# A minibinder against an Actinomadura transcriptional regulator

Target sequence: MNLDPVIHTPARLQIVSLLATATEAEFAFVRDSLDMSDSVVSKHAGALEKAGYIEIRKGYVGKRPRTWFKLTKEGRRAFDEYVTNLQQIVGRPLTDTARTDR

Starting binder: SEEEEEDFRLIIAKMEALIEELEEILERLEASEEEDEEIREKAEVLRELIEMLRRIRPRIKRLPGRKGGVKVEAEEEED

Structure prediction before any mutation:
């Protein structure tokens, strides 16, 4: 199996997929969109950050602390490869263009 | 606001594009006549992901535009 083990986890796949459709998403948006608890989001976002796939940015909107997630270039590339590897059928890639993205 | 509504519309459109791409992949895996455990696992992952993305779309439409922030590329505002 050539699927990225960090991304190949139900919760992390959901988070990365959502971030692939958005430039940046706030913690609450991710939590509510994916129907996850605070602890589940925090745990898996941490694993993604440790792998270098997302950036976690902290700031404020008014008086409220806010946490934002953004897919890094490495995370975008890893997700695109993950999708490409899903296309792979035993010993044969389905697309050549995803092998060397330049 | 109109800016927030545009952002949600773009996210939904990108989700629909992603779903279409994943459905194409799933069709290719299902067209395979091999009963390979790896192909079956990949198809299952894709099916779960597509179902998840389909469930998220209506949930986003039901969220008020003022809940949680989300931003789309090229719309950053810097002071």
């Amino acid at each position: 199996m050539n699927l990225d083990p960090v991304i190949h986890t139900p919760a992390r796949l959901q988070i990365v997929s959502l971030l692939a459709t958005a430039t940046e998403a706030e913690f609450a948006f991710v939590r509510d969109s994916l129907d996850m608890s605070d602890s589940v989001v925090s745990k898996h976002a941490g694993a993604l950050e440790k792998a270098g796939y997302i950036e976690i940015r902290k700031g404020y909107v008014g008086k409220r602390p806010r946490t934002w997630f953004k897919l890094t270039k490495e995370g975008r590339r890893a997700f695109d490869e993950y999708v490409t590897n899903l296309q792979q059928i035993v010993g044969r890639p389905l697309t050549d263009t995803a092998r060397t993205d330049r | 606001s109109e800016e927030e509504e545009e952002d949600f519309r773009l996210i939904i459109a990108k989700m629909e594009a992603l779903i279409e791409e994943l459905e194409e992949i799933l069709e290719r895996l299902e067209a395979s006549e091999e009963e390979d455990e790896e192909i079956r696992e990949k198809a299952e992952v894709l099916r779960e992901l597509i179902e998840m993305l389909r469930r998220i779309r209506p949930r986003i439409k039901r969220l008020p535009g003022r809940k949680g922030g989300v931003k789309v590329e090229a719309e950053e505002e810097e002071d």

The target was a transcriptional regulator from Actinomadura, or possibly one domain of it. Our 79-residue binder laid two long helices across a largely nonpolar surface that included the target's L13, F29, L34, F79, L86 and I89. The binder's tail ran beside the target loop around E24.

Every structure and binding effect here came from computation rather than measurement. Each design changed the binder's parent sequence, meaning the best one so far, and was compared with it.

## The tail and the end of helix 2

We begin with K to R at position 71, where the lysine formed a backbone-to-backbone hydrogen bond with target E24. Predicted binding was weaker, and the complex could not be modelled reliably. Arginine keeps both the charge and the backbone, so the contacts do not explain this.

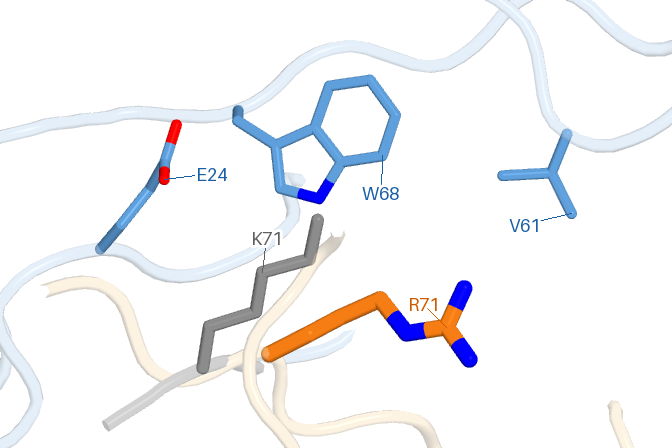
K to R at position 71 near target E24 and W68, with the old side chain gray, the new one orange and target residues blue. Only one of the repeated predictions is pictured each time, with dashes for its possible hydrogen bonds; the text goes by what most predictions agree on, which may be fewer bonds.

Next came R to I at position 59. The arginine lay against target S33 and formed a salt bridge with D35. Computed binding went down sharply, and no dependable placement emerged. This polar edge of the site may suit a long, polar side chain better than a branched hydrocarbon.

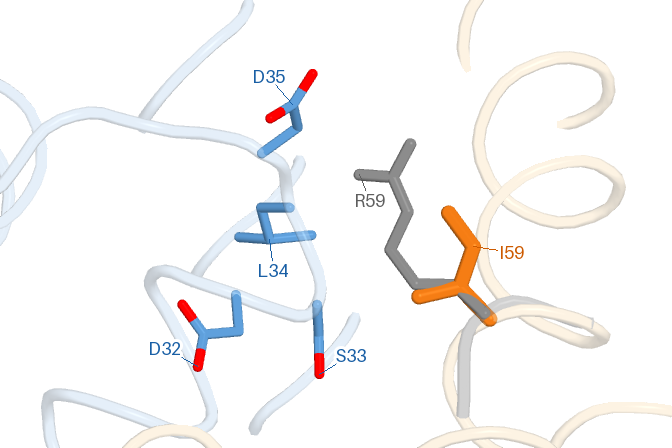
R to I at position 59, laid onto the earlier pose, beside target S33 and D35.

One turn back, I to M at position 56 replaced a residue touching target S33 and L34. The mutation was predicted to be damaging. The binder's position became uncertain, so we can only suggest that flexible methionine fitted less snugly than isoleucine.

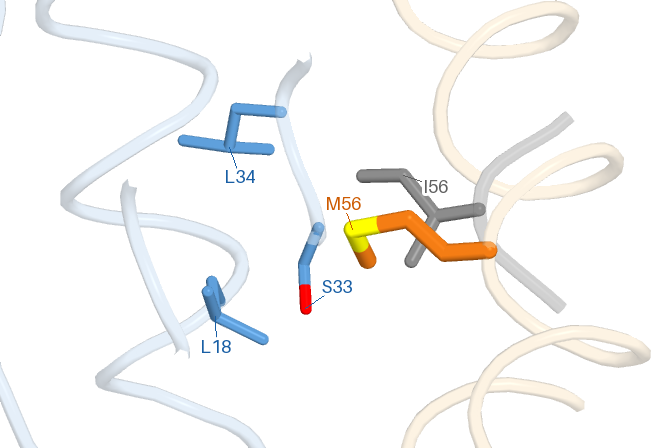
I to M at position 56, with target L18, S33 and L34.

## Along helix 2

K to A at position 42 removed a lysine that touched target M1 and L86 and hydrogen-bonded to the backbone of N85 and Q88. Predicted binding was stronger, and this became the parent sequence. Alanine only grazed target L86 and I89, but the binder shifted: its R28 and L29 reached target V90, and its L49 reached Q14. Binder E41 left target M1, and binder R59 lost its salt bridge. Removing a long, charged side chain probably let the helices settle better against this nonpolar patch.

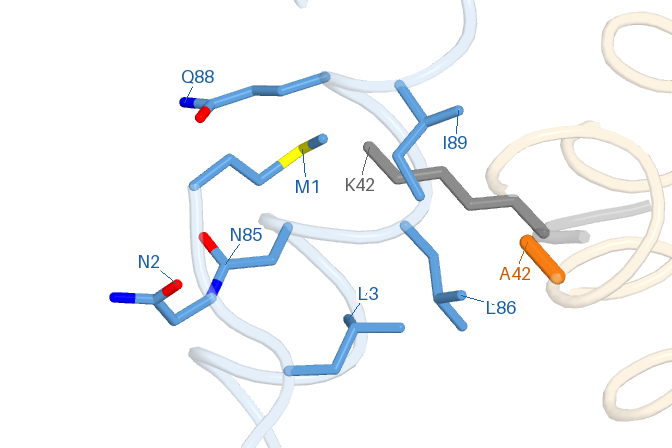
K to A at position 42, with target M1, N85, L86, Q88 and I89.

E to F at position 48 changed a glutamate that just brushed target P10 and Q14. Computed binding held about level, so the parent sequence stayed. The ring rested against target P10, L13 and Q14, and binder V45 traded target H8 for Y82 and L86. Binder E38 and L49 lost contacts, perhaps cancelling the gain.

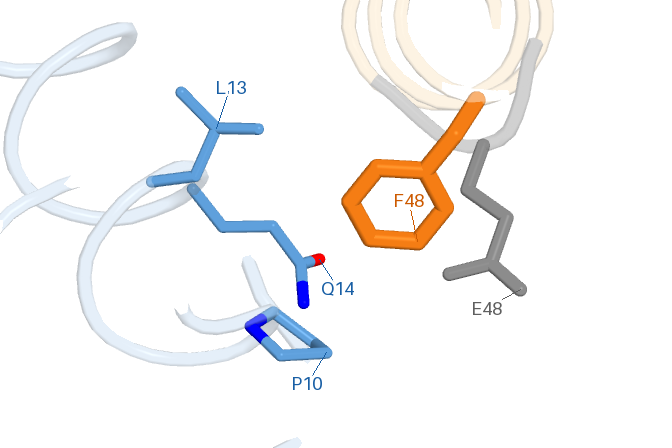
E to F at position 48, with target P10, L13 and Q14.

The following design combined E to W at position 38, V to I at position 45 and G to V at position 68. The original residues touched target I89, H8 and, faintly, E26 and F29, respectively. The set was predicted to be tolerated, but was not kept. Tryptophan spread over target M1, L3 and I89, isoleucine moved to P10, and valine found no lasting partner. Extra bulk seemed to fit without helping overall.

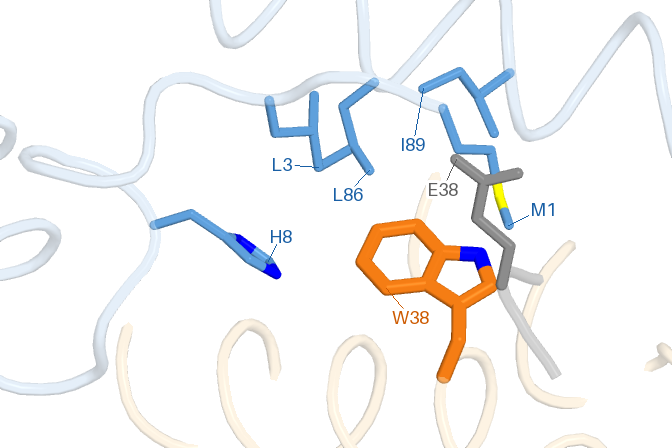
E to W at position 38, with target M1, L3 and I89.

## Helix 1 and the loops

Here we had M to Q at position 15, K to Y at position 67 and V to E at position 70. Methionine touched target T21, lysine had no regular partner, and valine met A22 and F29. Predicted binding scarcely changed, and the parent sequence remained. In a shifted pose, glutamine hydrogen-bonded to target T21, tyrosine skimmed E24 through E26, and binder E34 paired with target R92. The new glutamate lost valine's contacts, so gains and losses may have balanced.

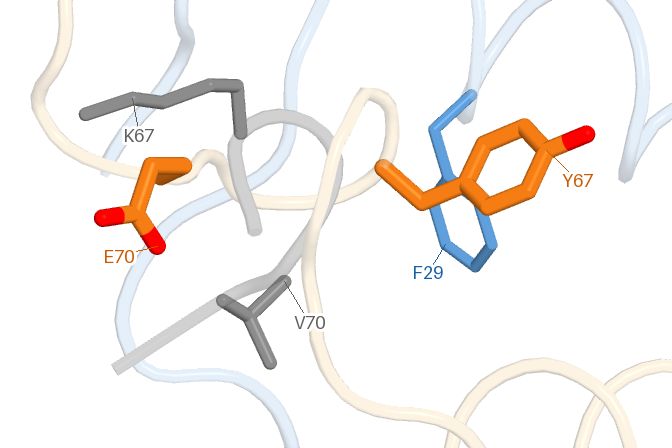
K to Y at position 67 and V to E at position 70 near target F29, with the old binder laid onto the new pose.

Another design joined L to R at position 22, L to I at position 29 and E to R at position 48. Binder L29 leaned on target V90, while L22 lightly touched V83 and E48 brushed P10 and Q14. Predicted binding was much weaker, with no trustworthy arrangement of the complex. New charges near nonpolar surface could be responsible, but the three effects cannot be separated.

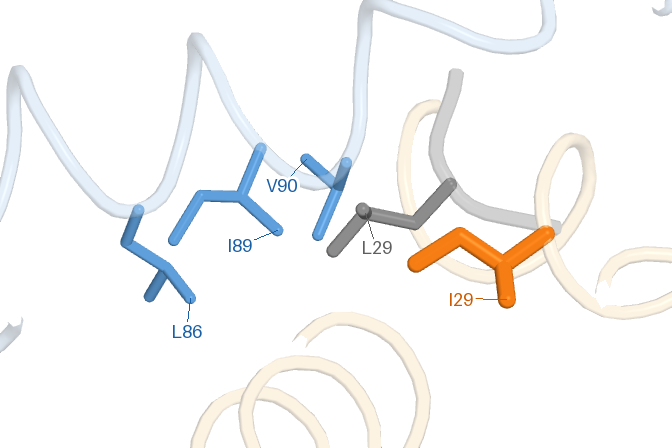
L to I at position 29, with target L86, I89 and V90.

K to H at position 14 altered a lysine resting against target T21. Computed binding went down. Histidine kept no consistent contact, the binder moved, and its V70 left target F29. Lysine's long, flexible chain may reach T21 more easily.

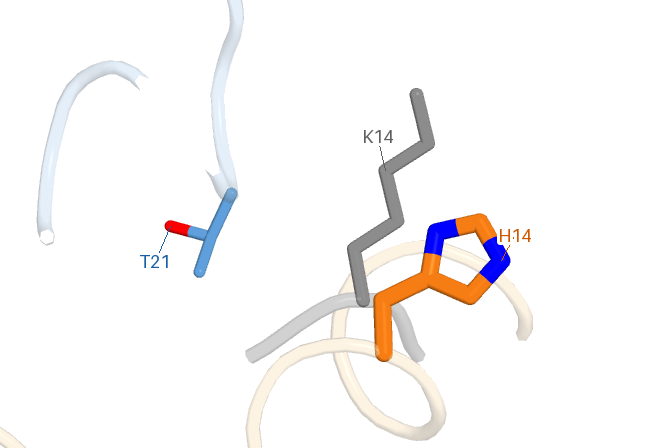
K to H at position 14, beside target T21.

Then came L to Y at position 18, K to F at position 71 and E to L at position 73. Leucine touched target F79, while lysine and glutamate made backbone hydrogen bonds with E24 and T23, respectively. Together the mutations were predicted to be damaging. Tyrosine retained target F79, phenylalanine met A22 and T23, and the new leucine met F29. However, the pose shifted, both hydrogen bonds disappeared, and binder K14 and V70 lost contacts. Nonpolar contact possibly made a poor substitute for backbone pairing.

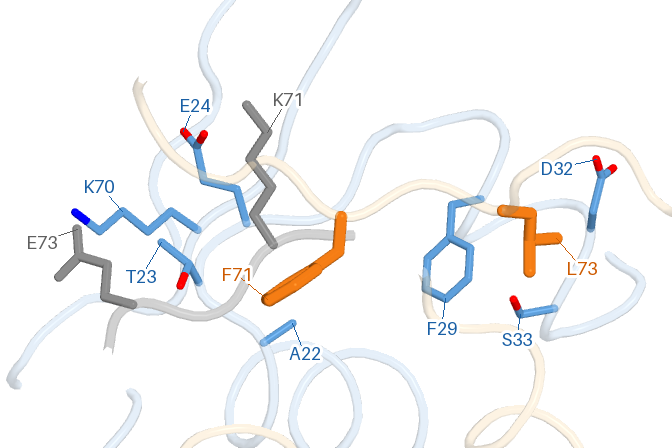
K to F at position 71 and E to L at position 73, with target A22, T23, E24 and F29.

E to V at position 34 changed a loop residue with no persistent target contact. The prediction was neutral, and the mutation was set aside. Valine also stayed clear of the target, which probably explains the indifference.

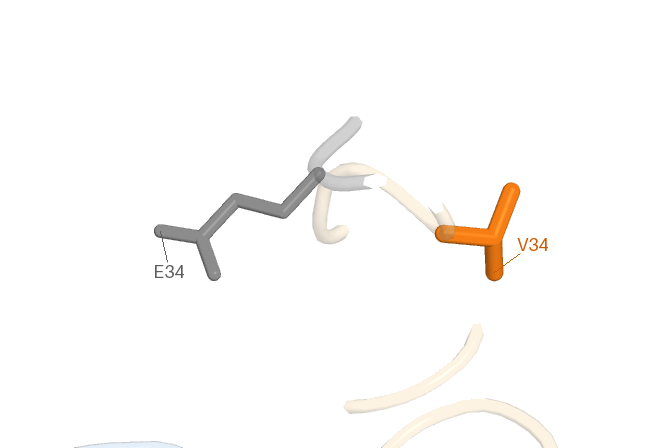
E to V at position 34, with the old binder laid onto the new pose and no target residue close enough to draw.

Next were L to S at position 18, E to D at position 21 and R to Q at position 59. Leucine touched target F79, glutamate touched V83, and arginine now only skimmed D32 and S33. Predicted binding was weaker. Glutamine kept those faint contacts, but serine and aspartate lost theirs, and binder E38 left target I89. The shortened helix 1 side chains may have fallen short of the target.

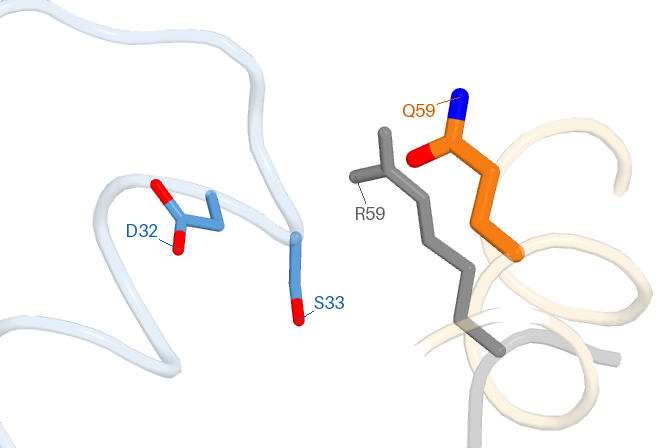
R to Q at position 59, with target D32 and S33.

We then had I to F at position 11, E to R at position 21 and D to S at position 36. Isoleucine touched target A22, glutamate touched V83, and aspartate had no stable partner. The combination was predicted to be highly advantageous and became the parent sequence. Phenylalanine nestled among target L18, T21, A22 and F29, while arginine only grazed V83 and serine remained free. Binder F8, R59 and I60 gained target F29, D35 and D32, respectively, though binder L49 lost S17. A ring filling that largely nonpolar patch is a plausible explanation, but no design isolated it.

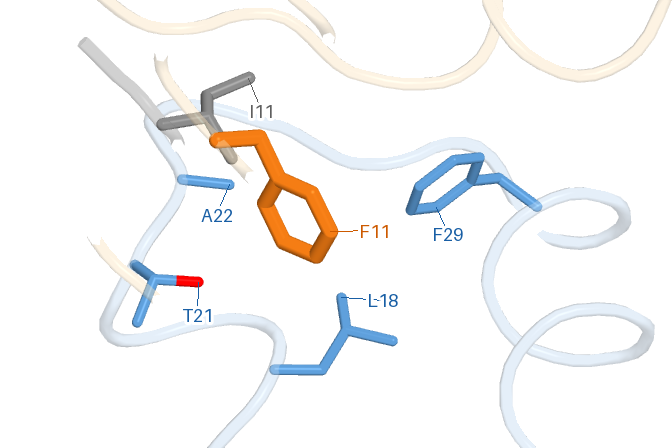
I to F at position 11, with target L18, T21, A22 and F29.

## The edges of the site

E to D at position 37 shortened a residue at the start of helix 2 that had no lasting target contact. Computed binding was essentially unchanged, and the parent sequence stood. Aspartate kept the charge and likewise engaged nothing, so little presumably changed for the target.

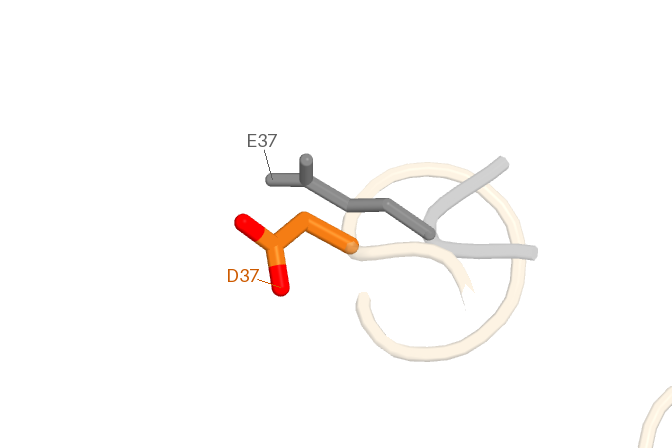
E to D at position 37, with no target residue close enough to draw.

Another combination was K to L at position 14, L to Q at position 53 and R to E at position 66. Lysine touched target T21 and leucine touched S17. Arginine lay against target A28 and F29, near the like-charged R31, and formed a salt bridge with D32. Computed binding went down steeply. The new leucine hardly reached target T21, glutamine lost S17, and glutamate sat near the acidic E26 and D32. Binder M15, R59 and I60 also lost contacts. Charge repulsion and poorer packing may both have contributed.

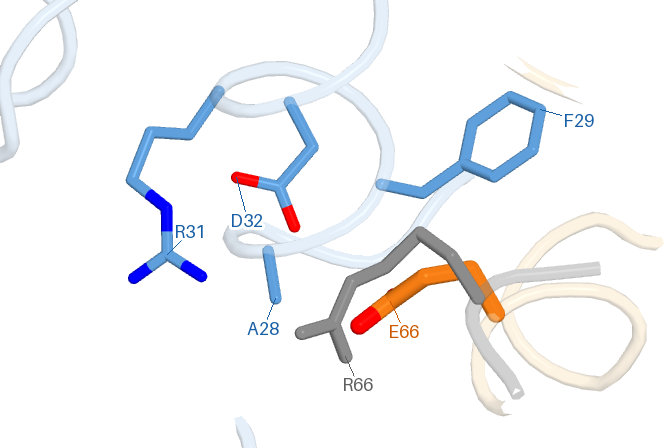
R to E at position 66, with target A28, F29, R31 and D32.

E to K at position 35 reversed the charge of a loop residue without a regular target partner. It was predicted to be tolerated, with no gain, and was not retained. Lysine found no partner either, suggesting that charge mattered little here.

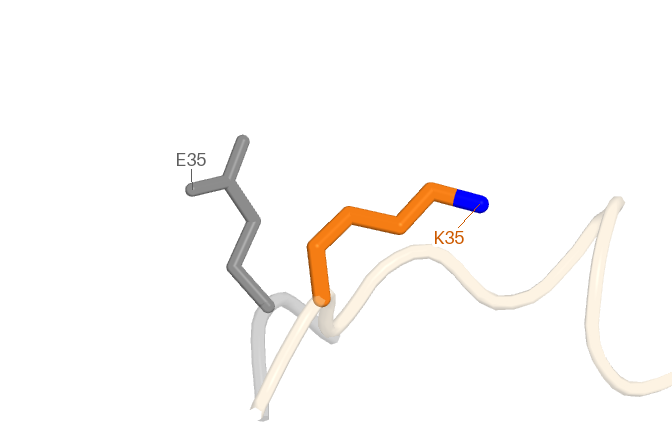
E to K at position 35, with no target residue close enough to draw.

I to S at position 60 replaced a side chain touching target F29, D32 and S33. Predicted binding was weaker. Serine held none of these contacts, binder I56 left target L34, and binder R59 lost both D35 and its hydrogen bond to the S33 backbone. Isoleucine's bulk probably steadied this whole end of the helix.

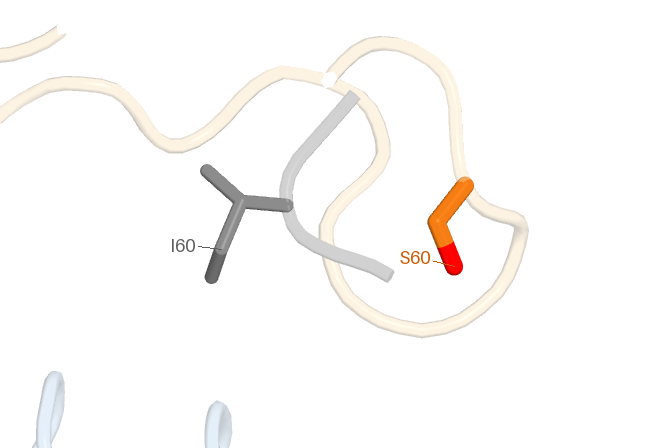
I to S at position 60, with the old binder laid onto the new pose and no target residue close enough to draw.

## What the target wants

The best design carried I to F at position 11, E to R at position 21, D to S at position 36 and K to A at position 42. Its interface was modelled with confidence, and its predicted binding was far stronger than the starting binder's.

Final binder: SEEEEEDFRLFIAKMEALIERLEEILERLEASEEESEEIREAAEVLRELIEMLRRIRPRIKRLPGRKGGVKVEAEEEED

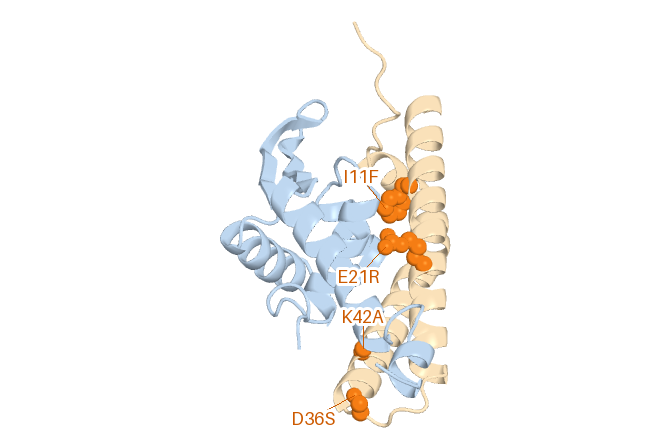
The final complex, with the target pale blue, the binder pale orange and side chains that differ from the start as orange spheres.

The predictions favored a small residue at binder position 42, beside target L86 and I89, and isoleucines at 56 and 60, against the target stretch from F29 to L34. They also favored an aromatic ring at 11 and leucines at 18 and 53, although that evidence came from combined mutations. Binder I25, L29, L46, L49 and M52 extended the nonpolar face.

Around the rim, the predictions favored lysine at binder position 14, arginines at 59 and 66 near target D35 and D32, and K71 and E73 pairing with the target backbone at T23 and E24. Binder positions 34, 35 and 37 accepted the changes tried, and added bulk at 38, 45 or 48 brought no net predicted gain. The results argued against shrinking the nonpolar anchors, placing an acid near target D32, or trading the tail's backbone pairing for greasy contacts.